# A nanobody against an ArsR family regulator

The surface we are looking at is a largely helical patch on an ArsR family transcriptional regulator from Alphaproteobacteria. Loops and a little strand border it, and it mixes hydrophobic side chains with charges of both signs. Our binder is a nanobody, whose three variable loops, CDR1 to CDR3, rise from a conserved framework.

Here is the target: MTKQDPTLDALFQALADPTRRAVLAHLASGPAPISDLAAPHDMALPSFLRHITVLEEAGLITSRKSGRVRTCKLAPARLREIEAWLTPYRPLWTREKPRYSQLAKSLYAKPSGT

And here is the starting nanobody: QVQLVESGGGLVQPGGSLRLSCAASGSSIRDYAVGWYRQAPGEQRESVASMGSSGYTYYADSVKGRFTISRDNAKNTVALQMNSLKPEDTAVYYCHAMNFDGDEPGEYWGQGTQVTVSS

Co-folded model of the target and the binder:
């Protein structure tokens, strides 16, 4: 039985929530304390922290304690995996018909050494 | 512990302005995320605006461009400037402060101030 890539499933599941997407949008402007991230969301602290845990386990954010402050930061490398997943579909909505076959050709070619 | 007291609510005509103020006491709010929520009768409470301890601001889409949140850490106050008010802005407005740092997180609410926008 071939292993699935549980990382990609976790990424999409983490993004399938408006609170978690809002947290990521906030962190696009820079690292932020948990309190700052929670402030626009009317929910109990344990409920909000479950969202943070989901994002961390998916690798979309990291956090670090410095003293008593827990600060979250966006992990851009994991977002690039989502972009890579989208890339072969992008020509379908960019309307660059004459170059569509060249783009598809480059996307289907495998790098040597993988 | 933090206590929050709102002021500045009242009756105003559509298109008018109000400035809400929130005085904090008990502890400095410097390291708190602060904000304003509102609730109209029969509706869920919603975030209107917030300001993180780092200075990042959030505004609900319905108020963006019309409302401005500010804070004065020296006076321990939070304000909401509300311009171009609409009847849809009628609600009780609550000051909110939170800090989840350390082992004893704190979240505090004011008692609310009524804003009524009517002809």
């Amino acid at each position: 039985m071939t292993k699935q890539d549980p990382t990609l499933d976790a990424l999409f599941q983490a993004l399938a929530d408006p609170t978690r997407r809002a947290v990521l949008a906030h962190l696009a402007s820079g690292p932020a304390p948990i309190s700052d991230l929670a402030a626009p969301h009317d929910m109990a602290l344990p409920s909000f922290l479950r969202h943070i845990t989901v994002l961390e386990e998916a690798g979309l954010i990291t956090s670090r304690k410095s003293g008593r402050v827990r600060t979250c930061k966006l992990a851009p490398a994991r977002l690039r995996e989502i972009e890579a997943w989208l890339t072969p579909y992008r020509p379908l909505w960019t309307r660059e018909k004459p170059r569509y076959s060249q783009l598809a050709k480059s996307l289907y070619a495998k790098p040597s050494g993988t | 512990q933090v206590q929050l007291v709102e002021s500045g609510g009242g009756l105003v005509q559509p298109g008018g302005s109000l400035r809400l103020s929130c005085a904090a006491s008990g502890s400095s709010i410097r390291d708190y995320a602060v904000g304003w929520y509102r609730q109209a009768p029969g509706e869920q409470r919603e975030s209107v605006a917030s300001m993180g301890s780092s200075g990042y601001t959030y505004y609900a889409d319905s108020v963006k461009g019309r409302f401005t949140i500010s804070r004065d850490n020296a006076k321990n106050t939070v304000a909401l400037q509300m311009n171009s008010l609409k009847p849809e802005d009628t609600a009780v407005y609550y000051c909110h402060a939170m800090n989840f740092d350390g082992d004893e997180p704190g979240e505090y609410w004011g008692q609310g101030t009524q804003v009524t926008v009517s002809s």

Numbering is sequential along each chain and follows no antibody scheme. Every structure and outcome you meet here comes from computation, not from measurement in a lab. Each design alters the current lead, the best nanobody so far, so the positions we change always belong to the binder.

## 1. Positions 54 and 56

Grafting S to K at position 54 and Y to S at position 56 onto the starting design loosens its predicted grip. In CDR2, S54 hydrogen bonds to the target's D36, while Y56 rests against the target's H26 and S29. The variant cannot be placed reliably. Losing a short hydrogen bonder or a broad ring could each hurt, and we cannot separate them.

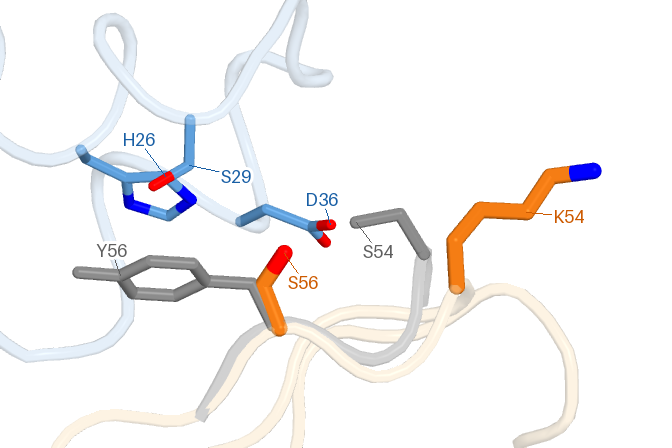
S to K at position 54 and Y to S at position 56 near target H26, S29 and D36, with old side chains gray, new ones orange and target residues blue. Each close-up shows one of several predicted models, with close polar atoms joined by dashes; only those that persist from model to model count as bonds in the text.

## 2. Positions 54 and 102

Basically, S to H at position 54 with G to W at position 102 pushes predicted binding nowhere. H54 keeps the backbone hydrogen bond to target D36, loses the side-chain one, and meets target P33. In CDR3, where glycine only grazed target R68, tryptophan spreads over S63, R64, K65 and R70. But the nanobody shifts, and its framework R45 loses a salt bridge to target D42. Gains and losses may cancel, so we keep the starting design.

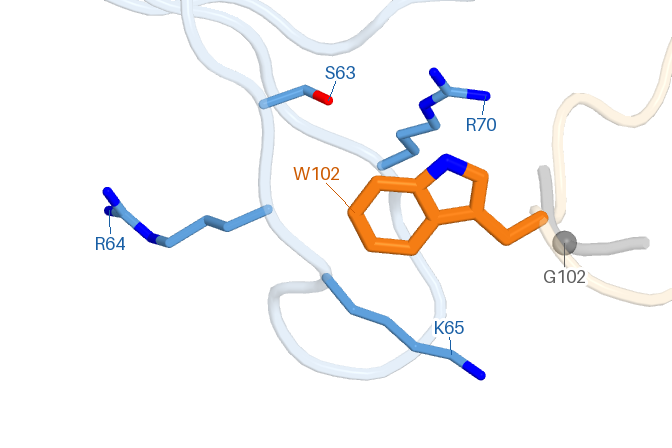
G to W at position 102, with target S63, R64, K65 and R70.

## 3. Position 101

Should D to Y at position 101 be adopted, the target is predicted to be held about equally tightly. This CDR3 residue trades target V69 for I34 and R70. Again the pose moves and the salt bridge to target D42 goes, although the binder's Y37 now hydrogen bonds there. The ring fits without an evident benefit, and the lead stays.

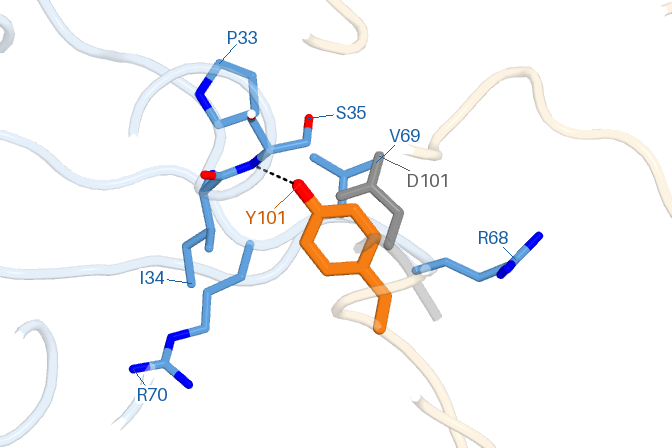
D to Y at position 101, with target I34, V69, R70 and their neighbors.

## 4. Positions 58 and 102

Y to D at position 58 with G to L at position 102 yields a binder expected to grip about as firmly as the current lead. In CDR2, aspartate touches target P40 as tyrosine did, while L102 reaches target L49 and R70 in another shifted pose. The extra hydrophobic contact brings no net reward, and we keep neither change.

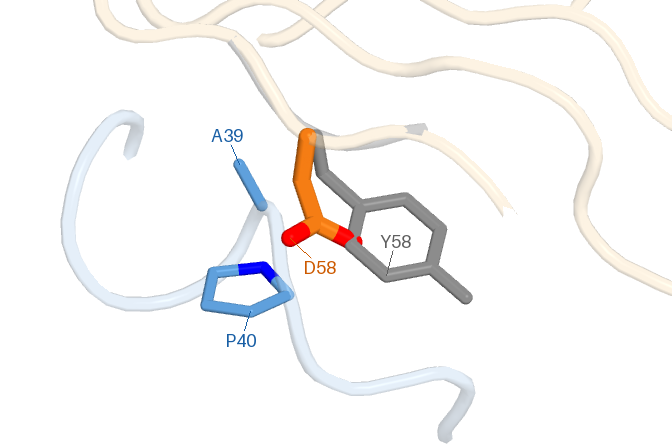
Y to D at position 58, with target A39 and P40.

## 5. Positions 58 and 102

Grafting Y to R at position 58 and G to D at position 102 onto the current lead weakens its modelled grip. We give up the ring against target P40 and the flexible glycine near target R68. An acid near arginine sounds attractive, but no dependable pose emerges, so we cannot tell which new charge is unwelcome.

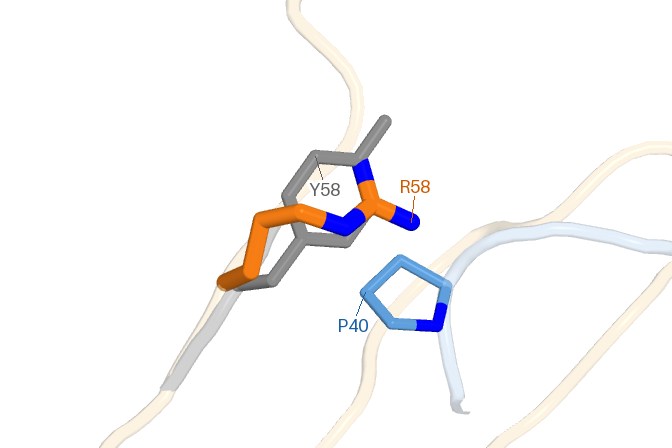
Y to R at position 58, with target P40.

## 6. Position 53

Basically, S to Y at position 53 pushes predicted binding downward. This CDR2 serine hydrogen bonds to target D36 through both backbone and side chain. With tyrosine, the arrangement of the complex becomes uncertain. My inference is that a large ring cannot stand in for a small hydroxyl this close to the target.

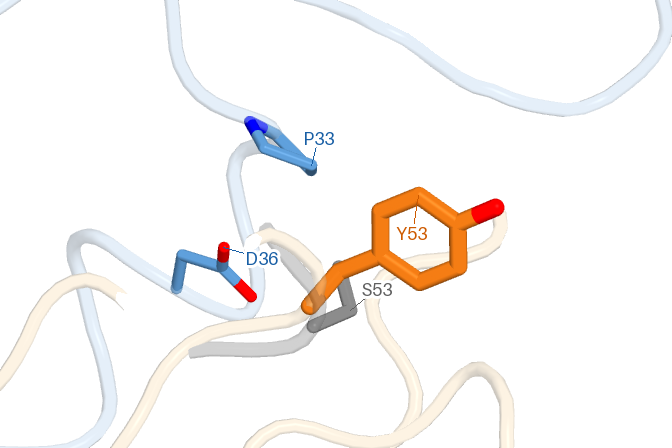
S to Y at position 53, with target P33 and D36.

## 7. Position 52

Should G to R at position 52 be adopted, we expect the target to be held more weakly. This CDR2 glycine just brushes target D36, so you might hope for a salt bridge. Instead, the variant finds no convincing placement. Perhaps arginine has no room, or the loop needs glycine's backbone freedom.

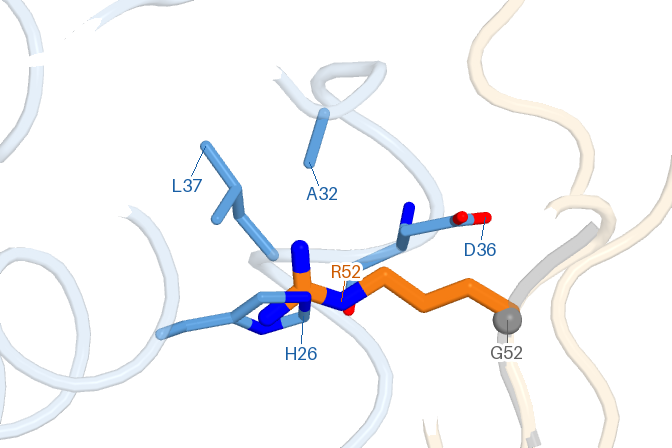
G to R at position 52, with target H26, A32, D36 and L37.

## 8. Positions 33 and 100

A to L at position 33 with F to Y at position 100 yields a binder predicted to grip far more firmly, and it becomes the current lead. In CDR1, alanine touched target D36, whereas leucine lies across S35, A38 and A39. In CDR3, phenylalanine touched target L45 and made a backbone hydrogen bond to S35. Tyrosine gives up that bond and settles among target I34, A38, L45, F48 and L49.

The pose shifts much as it did in designs that gained nothing, so fuller hydrophobic packing is the likelier explanation. Neither change can claim the credit alone.

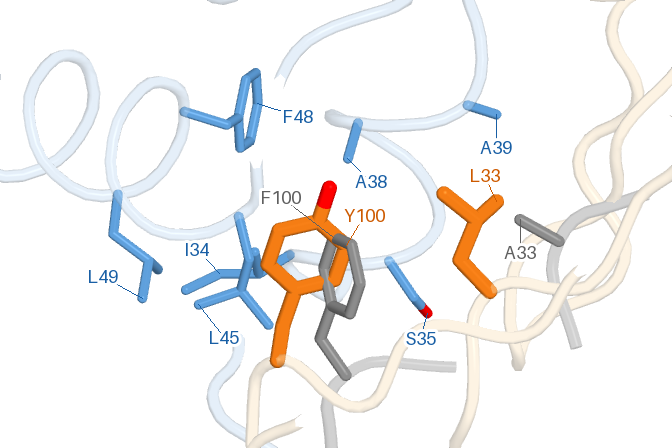
A to L at position 33 and F to Y at position 100, with target I34, S35, A38, A39, L45, F48 and L49.

## 9. Positions 100 and 101

Grafting Y to M at position 100 and D to W at position 101 onto the current lead greatly loosens its predicted grip. Methionine stays in the hydrophobic cluster but misses target A38 and L49. Tryptophan reaches target I34 and L49, yet forfeits the hydrogen bond that D101 makes in the lead to the backbone of target R70. Either loss could matter, and we keep Y100 and D101.

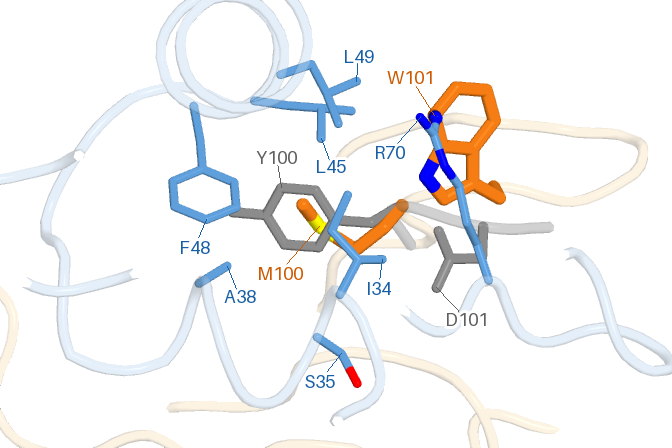
Y to M at position 100 and D to W at position 101, with target I34, A38, L45, F48, L49 and R70.

## 10. Position 99

Basically, N to D at position 99 pushes predicted binding upward, and we carry it forward. The CDR3 asparagine hardly met target L45. Aspartate, nearly the same shape but negatively charged, forms a salt bridge with target R68, and the binder's D31 now does too. The gain belongs to this single change, probably through charge pairing.

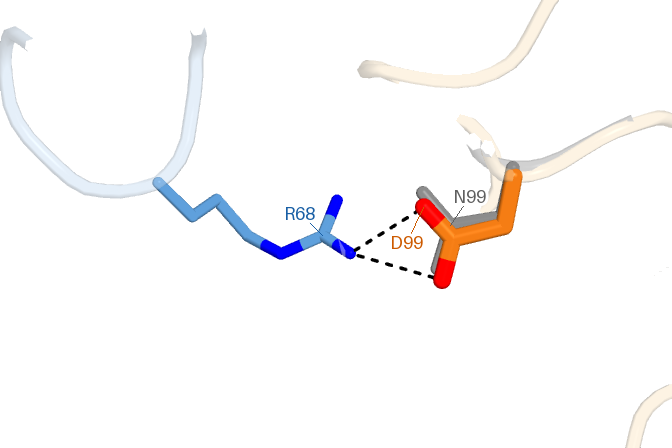
N to D at position 99, with target R68.

## 11. Position 98

Should M to W at position 98 be adopted, the target is expected to be held far more weakly. Methionine, at the base of CDR3, leans on target L45. With tryptophan there is no trustworthy pose to inspect. A rigid double ring may be too bulky where a flexible chain fits.

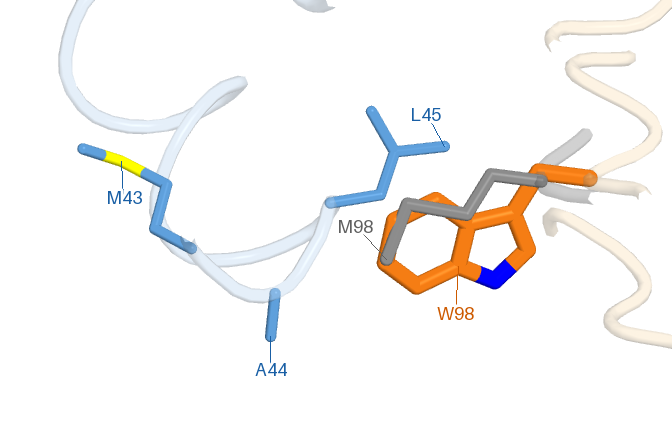
M to W at position 98, with target M43, A44 and L45.

## 12. Position 55

G to S at position 55 yields a binder with about the same computed grip as the current lead. Both residues sit in CDR2 at the very edge of contact with target D36. The hydroxyl finds no partner on the target, and glycine stays.

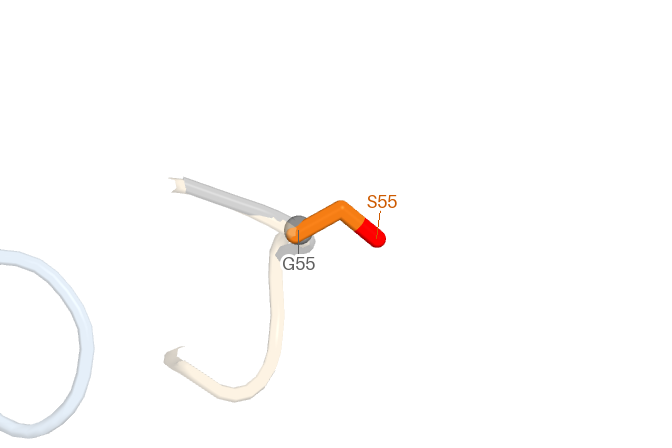
G to S at position 55, with no target residue close enough to draw.

## 13. Positions 58 and 98

Grafting Y to H at position 58 and M to A at position 98 onto the current lead improves its predicted grip, and we keep both. Histidine preserves the contacts with target A39 and P40, while alanine nearly lets go of target L45.

The additions come elsewhere. The backbones of binder S47 and D101 hydrogen bond to target D42 and K65, respectively, and binder E107 bonds to the backbone of target L45. Smaller side chains may let the surfaces settle together, although D99 no longer shows its salt bridge in this lead.

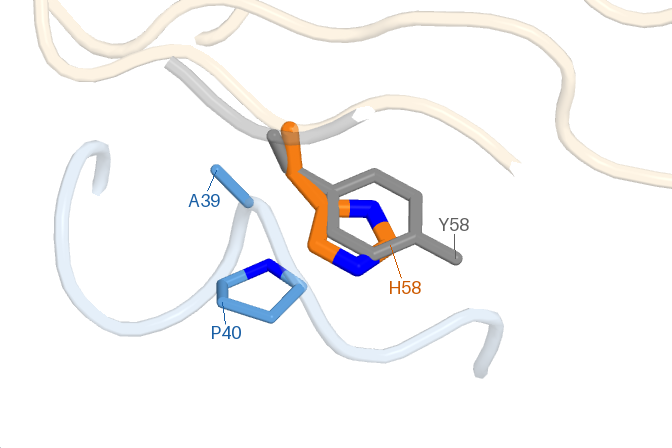
Y to H at position 58, with target A39 and P40.

## 14. Positions 54 and 100

Basically, S to F at position 54 with Y to H at position 100 pushes predicted binding sharply downward. F54 keeps serine's contacts and adds target V69. H100 remains in the cluster but no longer reaches target F48, and binder D101 loses its bond to the backbone of target R70. A smaller, more polar ring may suit the cluster poorly, though F54 could share the blame.

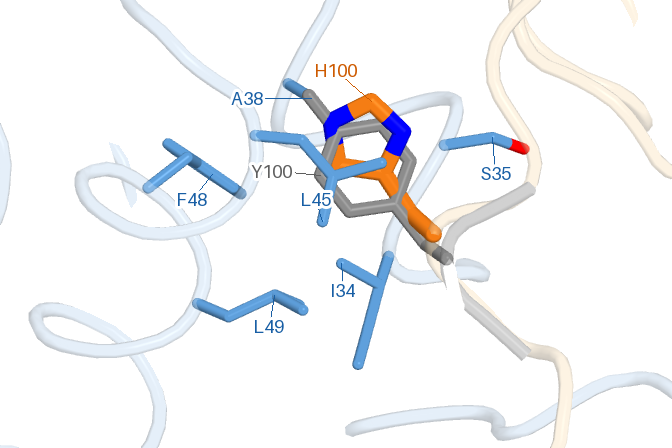
Y to H at position 100, with target I34, A38, L45, F48 and L49.

## 15. Position 100

Should Y to L at position 100 be adopted, the target is predicted to be held more weakly. Leucine keeps target I34, L45 and L49 and picks up S35, but misses A38 and F48. Binder E107 also loses its hydrogen bond. With tyrosine's role isolated, we can infer that hydrophobicity alone is insufficient, and that reach and shape count.

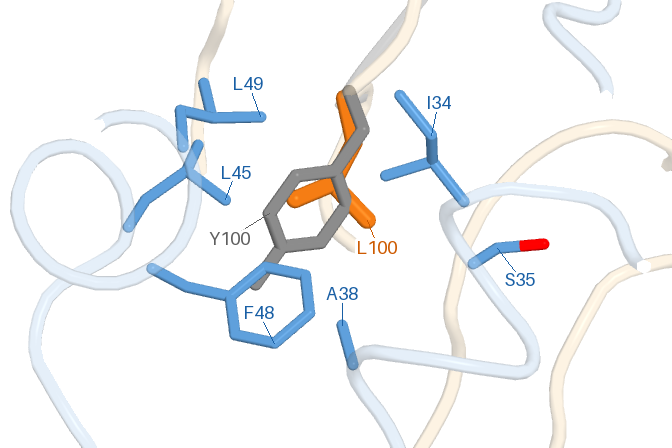
Y to L at position 100, with target I34, S35, A38, L45, F48 and L49.

## 16. Positions 99 and 100

D to E at position 99 with Y to D at position 100 yields a binder expected to grip far less firmly than the current lead. D99 only skims target L45, while Y100 fills the cluster, and the variant has no reliable placement. Burying a charge among hydrophobic residues is costly, so I suspect D100, although E99 is not tested alone.

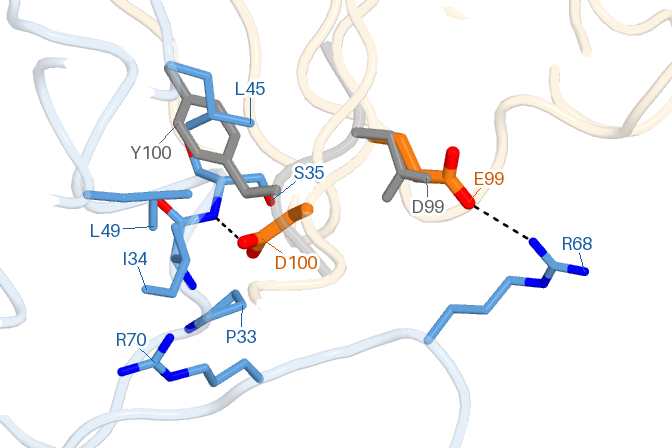
D to E at position 99 and Y to D at position 100, with target I34, L45, L49, R68 and R70.

## 17. Positions 100 and 106

Grafting Y to S at position 100 and G to L at position 106 onto the current lead loosens its modelled grip. Of tyrosine's partners, serine retains only target L45, and binder L33 slips off target A38. In CDR3, L106 merely grazes target L45, as glycine did, so it apparently does little to compensate.

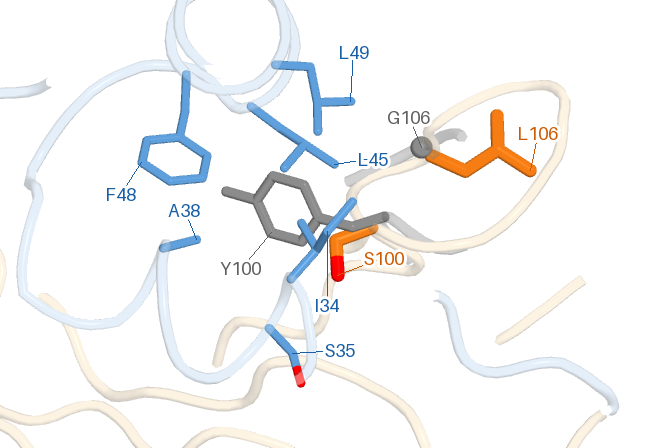
Y to S at position 100 and G to L at position 106, with target I34, A38, L45, F48 and L49.

## 18. Positions 31 and 105

Basically, D to S at position 31 with P to V at position 105 pushes predicted binding steeply downward. In CDR1, serine still touches target R68 but loses the salt bridge and the contact with V69. In CDR3, valine meets target L45 and L49 as proline did. The missing charge is the visible suspect, though proline may also help shape its loop.

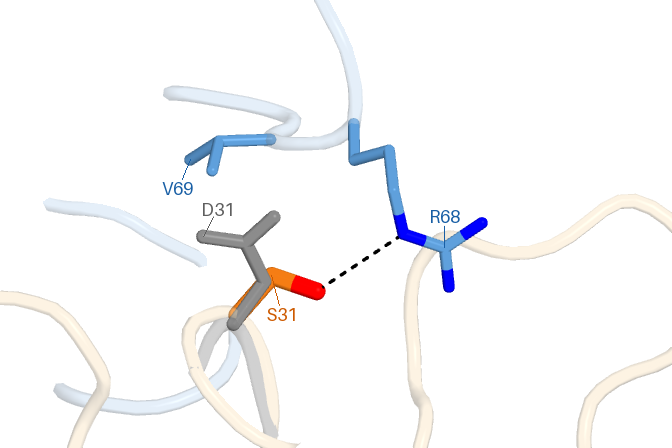
D to S at position 31, with target R68 and V69.

## 19. Positions 31 and 53

Should D to P at position 31 and S to N at position 53 be adopted, we expect the target to be held far more weakly. Proline also touches target R68 without a salt bridge. N53 keeps the backbone bonds to target S35 and D36 and gains P33 and V69, but loses serine's side-chain bond to S35. Removing D31 again accompanies a large predicted loss, which suggests its charge matters without proving it.

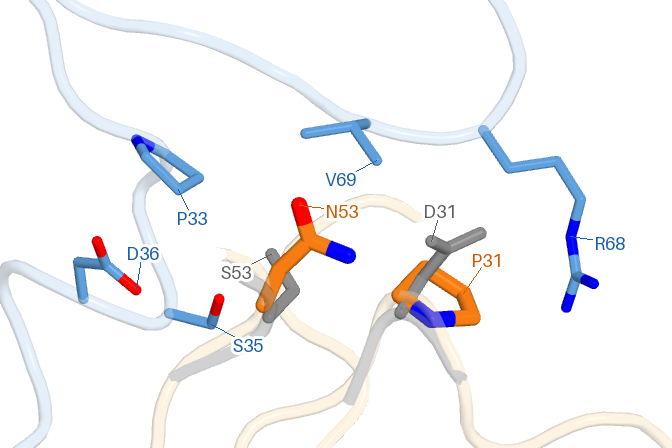
D to P at position 31 and S to N at position 53, with target P33, S35, D36, R68 and V69.

## What this target wants

The best design is number 13, which carries L33, H58, A98, D99 and Y100. Its modelled interface is confident, and its predicted binding is far better than at the start.

Here is its sequence: QVQLVESGGGLVQPGGSLRLSCAASGSSIRDYLVGWYRQAPGEQRESVASMGSSGYTHYADSVKGRFTISRDNAKNTVALQMNSLKPEDTAVYYCHAADYDGDEPGEYWGQGTQVTVSS

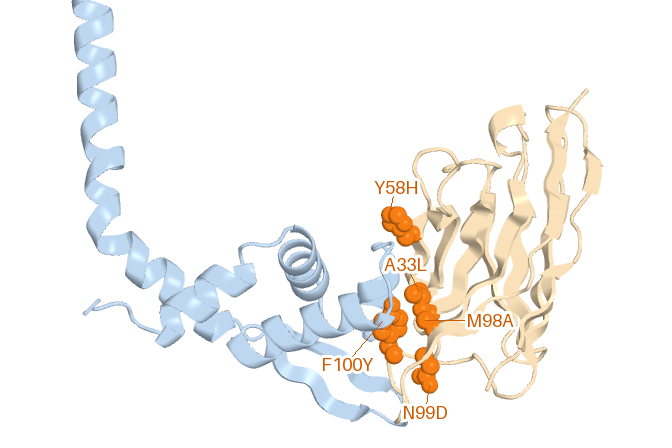
The final complex, with the target pale blue, the binder pale orange and side chains that differ from the start as orange spheres.

The predictions favor a hydrophobic center, with the binder's Y100 spanning target I34, A38, L45, F48 and L49, flanked by L33 and P105. At the rim they favor aspartates: the binder's D31 pairs with target R68, D101 bonds to the backbone of R70, and D99 helps when introduced, even though its own salt bridge does not persist.

In CDR2 they favor keeping G52 and S53 small beside target S35 and D36, with Y56 and H58 over target A39 and P40. The binder's Y37 and S47 add hydrogen bonds to target D42. They favor a modest side chain at binder position 98, and show no net reward for added bulk at 101 or 102. What they warn against is crowding positions 52, 53 or 98, removing the acid at 31, or replacing Y100, since every design without that tyrosine after its arrival is predicted to bind more weakly.